# Mutational series of a minibinder against a MazG domain protein

The target is the NTP pyrophosphohydrolase MazG putative catalytic core domain-containing protein.

Target sequence: MTKGLEMSKNIYTEADAQRMETDVNACIEKIHEMNAAAGWWNDLQTGMPIERNVGELLCLVHSEISEAMEGHRKNLKDDKLPHRRMIEVELADAVIRIFDMAGGLGLDVGGAMAEKLAYNQMREDHKVENRRKEDGKKY

Starting binder sequence: SKEELIELYEEVAELYKGQGLPTAKTVAENLELKYEYFRENPDSERAFGSFKRFVKRILKNFKLLFGA

Modelled complex:
């Protein structure tokens, strides 16, 4: 374990950061395109764009996380995709909702993710030697 | 080029500001924040590329939501 953790110091380069940003934002673009084409961002009768409540959208993400927790606690398979564990599918549903929201609100989540991962890698409280200290972050 | 990208940003920002929806105003505000970062980092190829890709995505989203 210690050797594996030491290797993790070198797993996130500048090239990885750019790839993370572009790949995540490409996923956001496709997911939002699919949801918009399905009418989730337009009135079904008029075709006109609608306002969506951001608090509601955030709550719907929380609902998927709650389903993931229930699926984990009960060791359930997914009802619709029974070859997958429920926690796996519910986490995917949560990510789909987050990415669609990022598309709809014009949020650069891919860029933010890439930047935050670089920042987290450099933080003293995320370094293994500091986490091993008595007052270090264990989770 | 940078000049062409700035012109594209201004066009996209005007498209969103022309909408009467609060969400469209939020998108324009988020786009402006990205523009400010791009301007503050004039020698950064990464900032240029990131902003370019973002402006193009936002324009595509506008067409998807409000276009034919």
């Amino acid at each position: 374990m210690t050797k594996g953790l030491e290797m993790s110091k070198n797993i996130y380069t500048e090239a990885d950061a750019q790839r993370m940003e572009t790949d995540v934002n490409a996923c956001i673009e496709k997911i939002h395109e699919m949801n918009a084409a399905a009418g989730w961002w337009n009135d079904l009768q008029t075709g006109m764009p609608i306002e969506r409540n951001v608090g509601e959208l955030l709550c719907l993400v929380h609902s998927e996380i709650s389903e993931a927790m229930e699926g984990h606690r009960k060791n359930l398979k997914d009802d619709k995709l029974p070859h997958r564990r429920m926690i796996e599918v519910e986490l995917a549903d949560a990510v789909i909702r987050i990415f669609d929201m990022a598309g709809g609100l014009g949020l650069d989540v891919g860029g933010a993710m890439a930047e935050k991962l670089a920042y987290n890698q450099m933080r003293e409280d995320h370094k293994v030697e500091n986490r091993r200290k008595e007052d270090g972050k264990k989770y | 080029s940078k000049e062409e990208l700035i012109e594209l940003y201004e066009e996209v920002a005007e498209l969103y500001k022309g909408q009467g929806l609060p969400t469209a105003k939020t998108v324009a505000e988020n786009l402006e924040l990205k523009y400010e970062y791009f301007r503050e980092n004039p020698d950064s190829e990464r900032a240029f590329g990131s902003f370019k890709r973002f402006v193009k995505r936002i324009l595509k989203n506008f067409k998807l939501l409000f276009g034919a």

All structures and effects described here are computational predictions, and none has been measured in an experiment.

## F54Y

The first candidate adds a hydroxyl to F54, in helix 3 of the binder. The starting sequence, which is the initial working design, has no reliably modelled position on the target, so F54 has no assignable contacts. The predicted effect is negative, and the mutation is dropped. Placement remains uncertain with Y54, so contacts cannot explain the result.

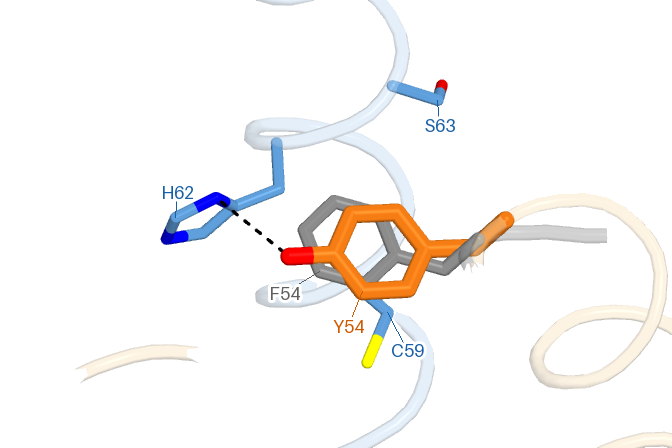
F54Y with target C59, H62 and S63, the previous binder overlaid on the new pose, showing the old side chain in gray, the new one in orange and target residues in blue. These views use one predicted model apiece and draw its polar contacts as dashes; the text counts only contacts that most of the models share.

## R46Y

Tyrosine replaces R46, another helix 3 residue without defined partners. Predicted affinity is essentially unchanged, and R46 stays. The binder still has no settled pose, so this says little about the position.

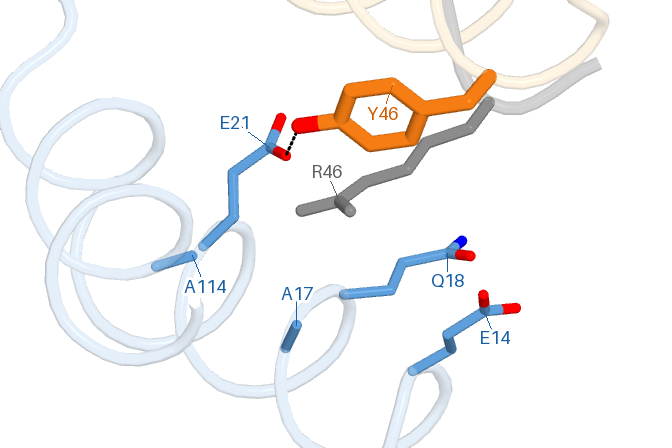
R46Y with target E14, A17, Q18, E21 and A114.

## R57Y

The same exchange is made at R57 in helix 3, whose contacts are likewise undefined. It is disfavored by the calculation and is not retained. A positive charge is lost, but without a dependable pose the cause remains open.

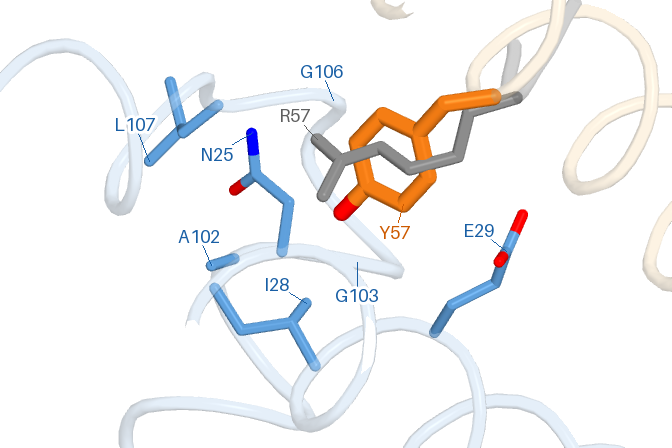
R57Y with target N25, I28, E29, A102, G103, G106 and L107.

## L64V and L65T

Two leucines near the end of helix 3, neither with assignable contacts, become the smaller, β-branched valine and threonine. Predicted affinity increases greatly, and this candidate becomes the working design.

The binder now adopts a defined pose, in which V64 rests against target H32 and T65 hydrogen-bonds to the same histidine. Shorter side chains may let the helix approach more closely, and threonine offers a hydroxyl that leucine lacks. Because the mutations are made together, neither can be credited alone.

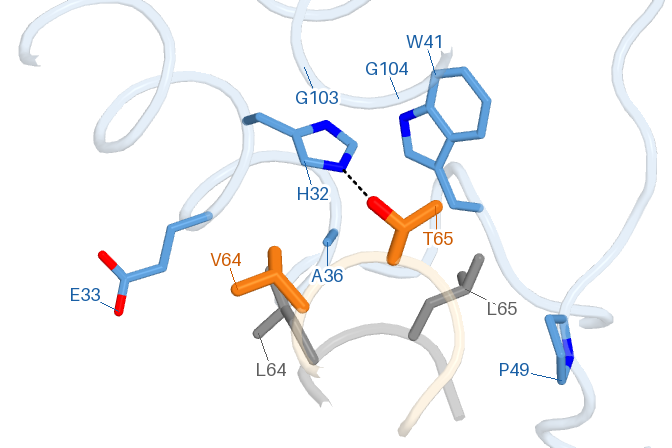
L64V and L65T with target H32, E33, A36, W41, P49, G103 and G104.

## R46Y in the V64/T65 background

Binder R46, which now grazes target E14, is again changed to tyrosine. The mutation is predicted to weaken binding and is set aside. Y46 forms a hydrogen bond to target E21, which may not compensate for removing a positive charge near acidic residues.

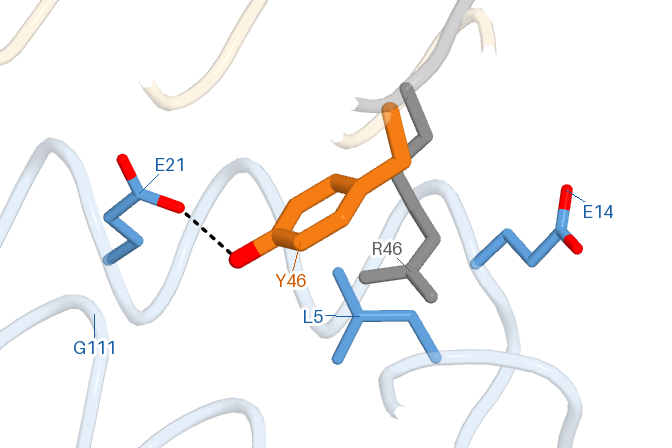
R46Y with target L5, E14, E21 and G111.

## K60Q

K60 in helix 3 lies against target E29 and forms a salt bridge with it. Its replacement by glutamine is strongly disfavored by the calculation, so K60 is kept. The candidate can no longer be placed reliably. Glutamine can hydrogen-bond but is neutral, which suggests that the charge pair helps anchor the helix.

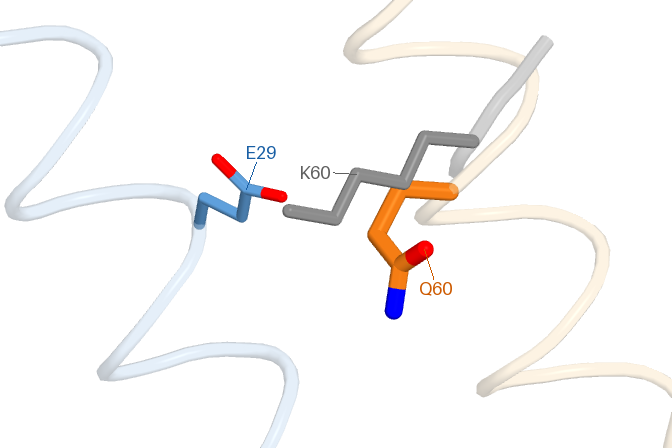
K60Q with target E29.

## P22S

Serine replaces P22, which sits at the start of helix 2 and contacts target E51. Predicted affinity decreases sharply, and the working design is unchanged. The pose becomes uncertain. Proline probably contributes both a contact surface and a constrained backbone, which the small, flexible serine would not preserve.

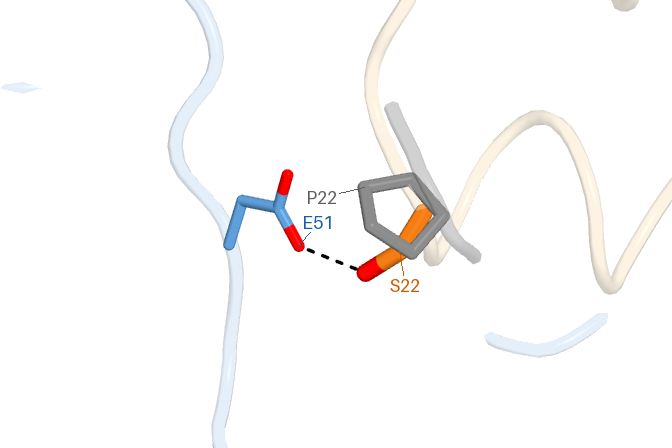
P22S with target E51.

## F54V

In the working design, F54 of helix 3 leans on target D108. A valine here is predicted to diminish binding greatly and is rejected. No dependable pose remains. The short, branched side chain likely cannot fill the space of the ring, and it is also less suited to a helix.

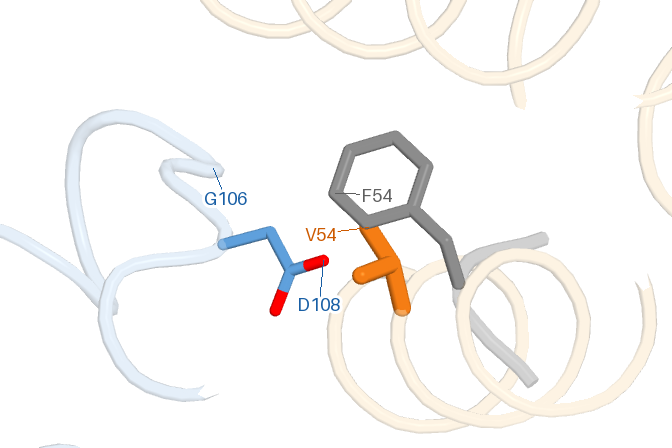
F54V with target G106 and D108.

## N61L

N61 in helix 3, which hydrogen-bonds to the backbone of target G103, is changed to the similarly sized but nonpolar leucine. The predicted effect is negative, and N61 stays.

L61 only skims target H32, G103, G104 and G106. Binder T65 gains contact with target P49, but binder L21, V27 and V64 lose theirs with target I50, G106 and H32, respectively. The accessible backbone of this glycine-rich stretch appears to suit a polar partner.

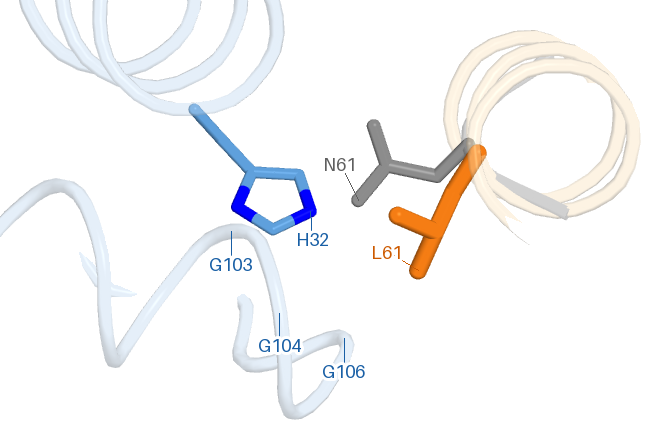
N61L with target H32, G103, G104 and G106.

## L21S and I58L

This candidate puts serine at L21, a loop residue that contacts target P49 and I50, and leucine at I58, a helix 3 residue that contacts target G106. Together they are predicted to weaken binding severely, and neither is carried forward. The binder loses its defined placement. Removal of the hydrophobic loop contact is a plausible cause, although the two effects are not separated.

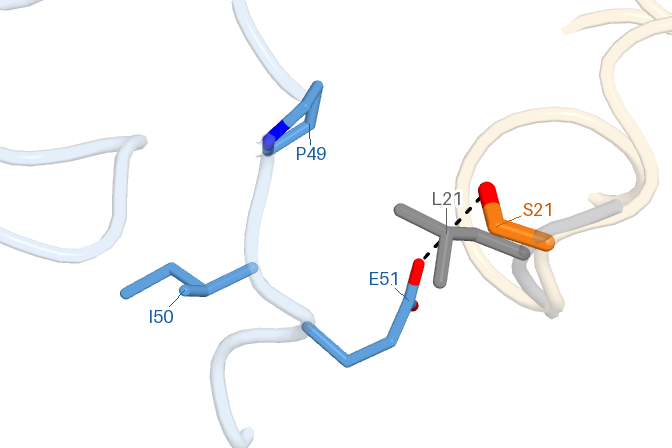
L21S with target P49, I50 and E51.

## Y37K

Y37 in helix 2, which makes no persistent contact with the target, becomes lysine. The mutation is favored by the calculation and enters the working design.

K37 has no lasting partner either, but the interface shifts elsewhere. Binder N30 gains a hydrogen bond to the backbone of target L105, K34 a salt bridge with target E21, and R46 closer contact with target E14. Meanwhile, binder L21 and T23 lose contact with target I50 and L105, respectively, and binder R53 loses its salt bridge with target E21. The benefit seems indirect, perhaps arising from altered helix seating or added positive charge toward an acidic surface.

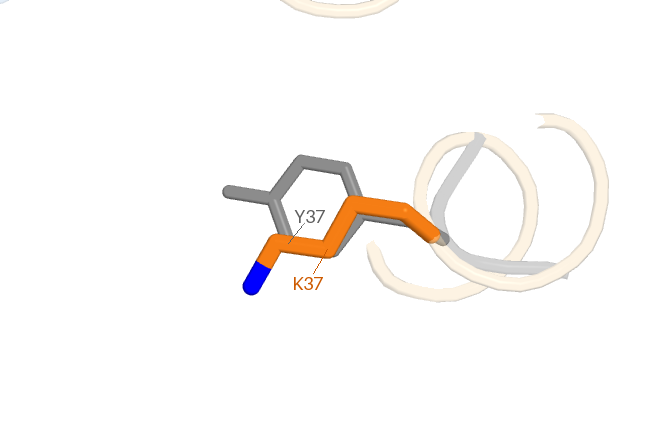
Y37K, with the previous binder overlaid on the new pose and no target residue near enough to draw.

## R46E

Binder R46 now lies against target E14 and Q18, with a salt bridge to the former and a hydrogen bond to the latter. Reversing its charge with glutamate leaves predicted affinity about the same, and the working design keeps R46. E46 retains only the packing against Q18, which suggests that the arginine's polar interactions bring little net benefit.

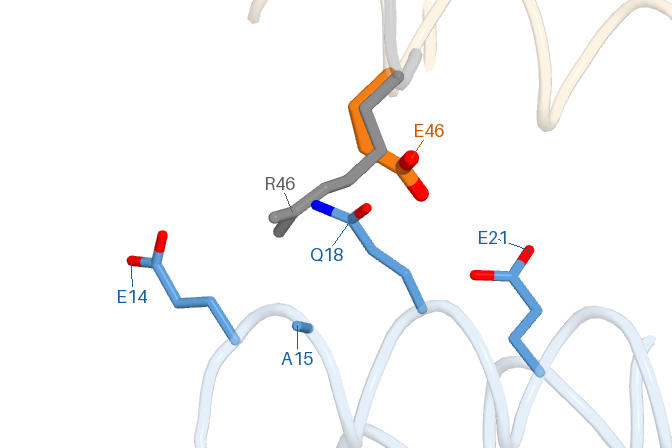
R46E with target E14, A15, Q18 and E21.

## R46Y in the K37/V64/T65 background

Tyrosine replaces the same arginine, with its contacts to target E14 and Q18. This time the mutation is predicted to strengthen binding, and it is carried forward.

The Y46 ring lies along target Q18 and E21, and the residue hydrogen-bonds to E21 and to the Q18 backbone. Elsewhere, binder L21 loses contact with target E51. The ring packing and backbone bond were absent when R46Y was disfavored, and may account for the gain. Those two backgrounds differ only by Y37K, so the value of this tyrosine depends on its context.

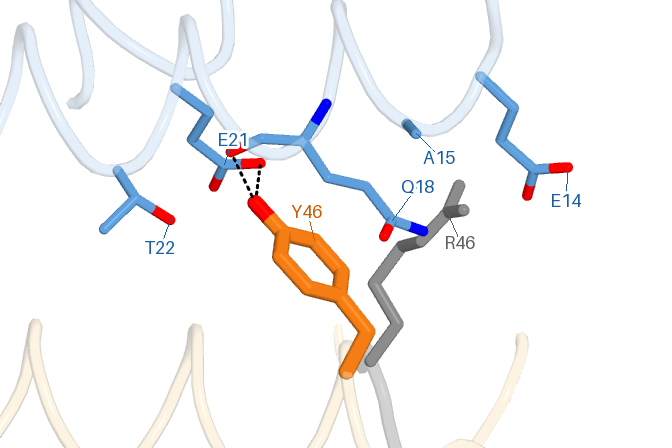
R46Y with target E14, A15, Q18, E21 and T22.

## N30W

N30 in helix 2 hydrogen-bonds to the backbone of target L105 and touches target G106. With tryptophan in its place, predicted affinity decreases steeply, and the candidate is discarded.

W30 finds no stable partner. Binder V27 separates from target L105 and G106, and binder K34 loses its salt bridge with target E21, while the L21, T23 and R53 contacts lost with Y37K return. The indole is probably too bulky for a site this close to the target backbone.

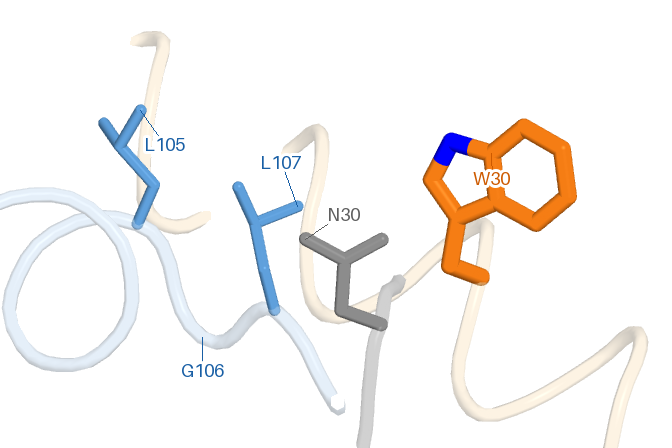
N30W with target L105, G106 and L107.

## F66Y

F66, at the end of helix 3, rests on target P49 and is changed to tyrosine. The predicted effect is strongly negative, so F66 remains. Y66 still contacts P49, but the distant binder Y46 loses its bond to the backbone of target Q18. The hydroxyl may be poorly accommodated, although the local contacts do not explain so large an effect.

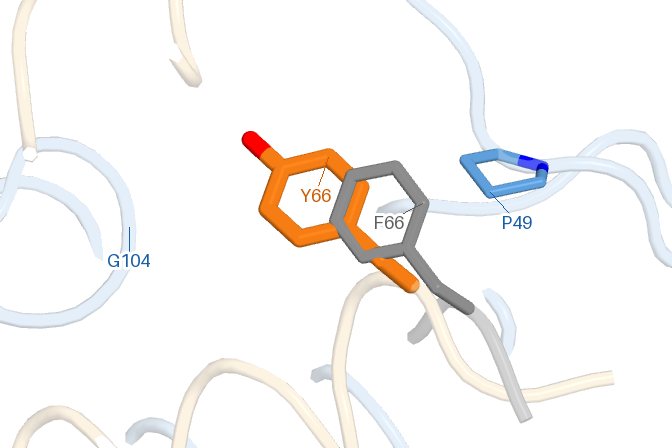
F66Y with target P49 and G104.

## I58N

Asparagine replaces I58 in helix 3, now only in marginal contact with target G106. The calculation shows no clear preference, and I58 is retained. N58 is just as marginal, while binder N30 gains a hydrogen bond to the G106 backbone. Position 58 appears to contribute little directly, which is consistent with, but does not prove, L21S driving the earlier double mutant's decline.

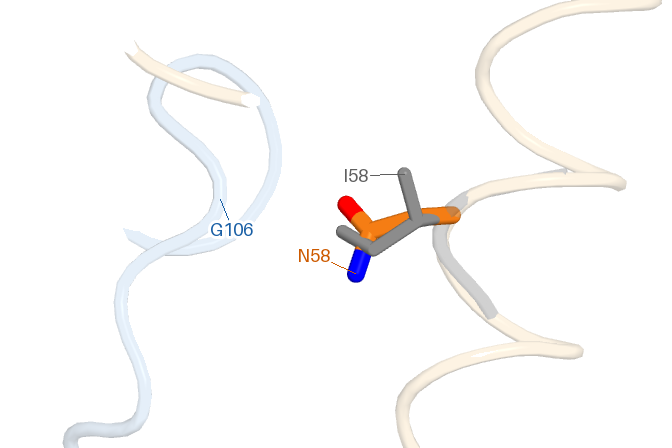
I58N with target G106.

## K34H

K34 in helix 2 forms salt bridges with target E21 and D108 and also lies against D108. Substituting histidine is predicted to diminish binding greatly, and the mutation is not adopted.

H34 still touches D108, but the salt bridges are gone. Binder N30 loses its contacts with target L105 and G106, and binder Y46 its bond to the backbone of target Q18. New contacts from binder L21 to target I50 and E51, and from binder T23 to target L105, do not compensate. Histidine, shorter and mostly neutral, likely cannot link the two carboxylates.

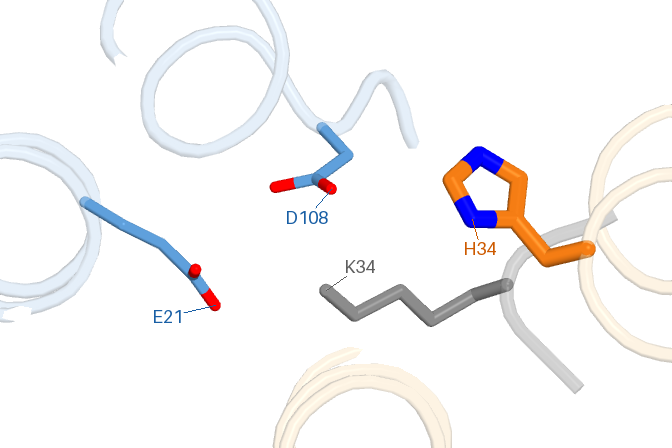
K34H with target E21 and D108.

## Final design: Y37K, R46Y, L64V and L65T

The best design of the series carries these four mutations. It has a confidently modelled interface and is predicted to bind far more strongly than the starting binder.

Final binder sequence: SKEELIELYEEVAELYKGQGLPTAKTVAENLELKYEKFRENPDSEYAFGSFKRFVKRILKNFKVTFGA

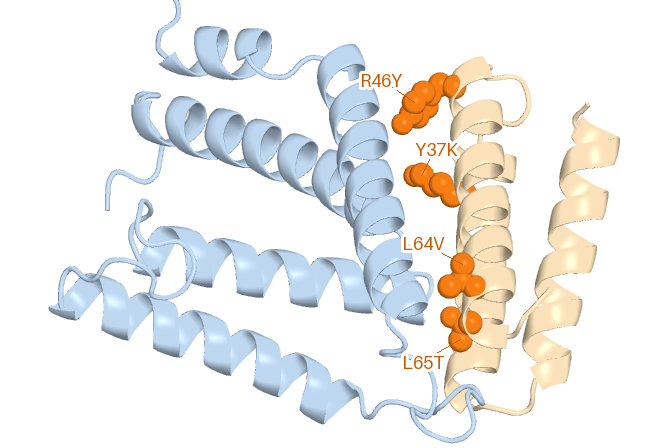
The final complex, with the target in pale blue, the binder in pale orange and side chains that differ from the start as orange spheres.

The predictions favor long, positively charged side chains opposite the target's acidic residues. Binder K34 pairs with target E21 and D108, and binder K60 with target E29 and E33. In helix 3, S50, R53 and R57 add hydrogen bonds to target E21, T22 and the L107 backbone, respectively. Charge matters less at binder position 46, where tyrosine against target Q18 and E21 is favored, though only in the background containing K37.

Along target G103 to G106, the calculation prefers compact polar residues that bond to the backbone, namely binder N30 and N61. Nonpolar binder residues supply the surrounding fit: V27 against target L105 and G106, F54 against target L107 and D108, L21 and F66 against target P49, and P22 against target E51, which also hydrogen-bonds to binder T23. Near target A36, N42 and P49, the smaller V64 and T65 are favored as a pair over leucines.

The predictions argue against neutralizing binder K34 or K60, placing hydrophobic side chains at positions 30 or 61, shrinking F54, exchanging P22 for serine or adding a hydroxyl to F66.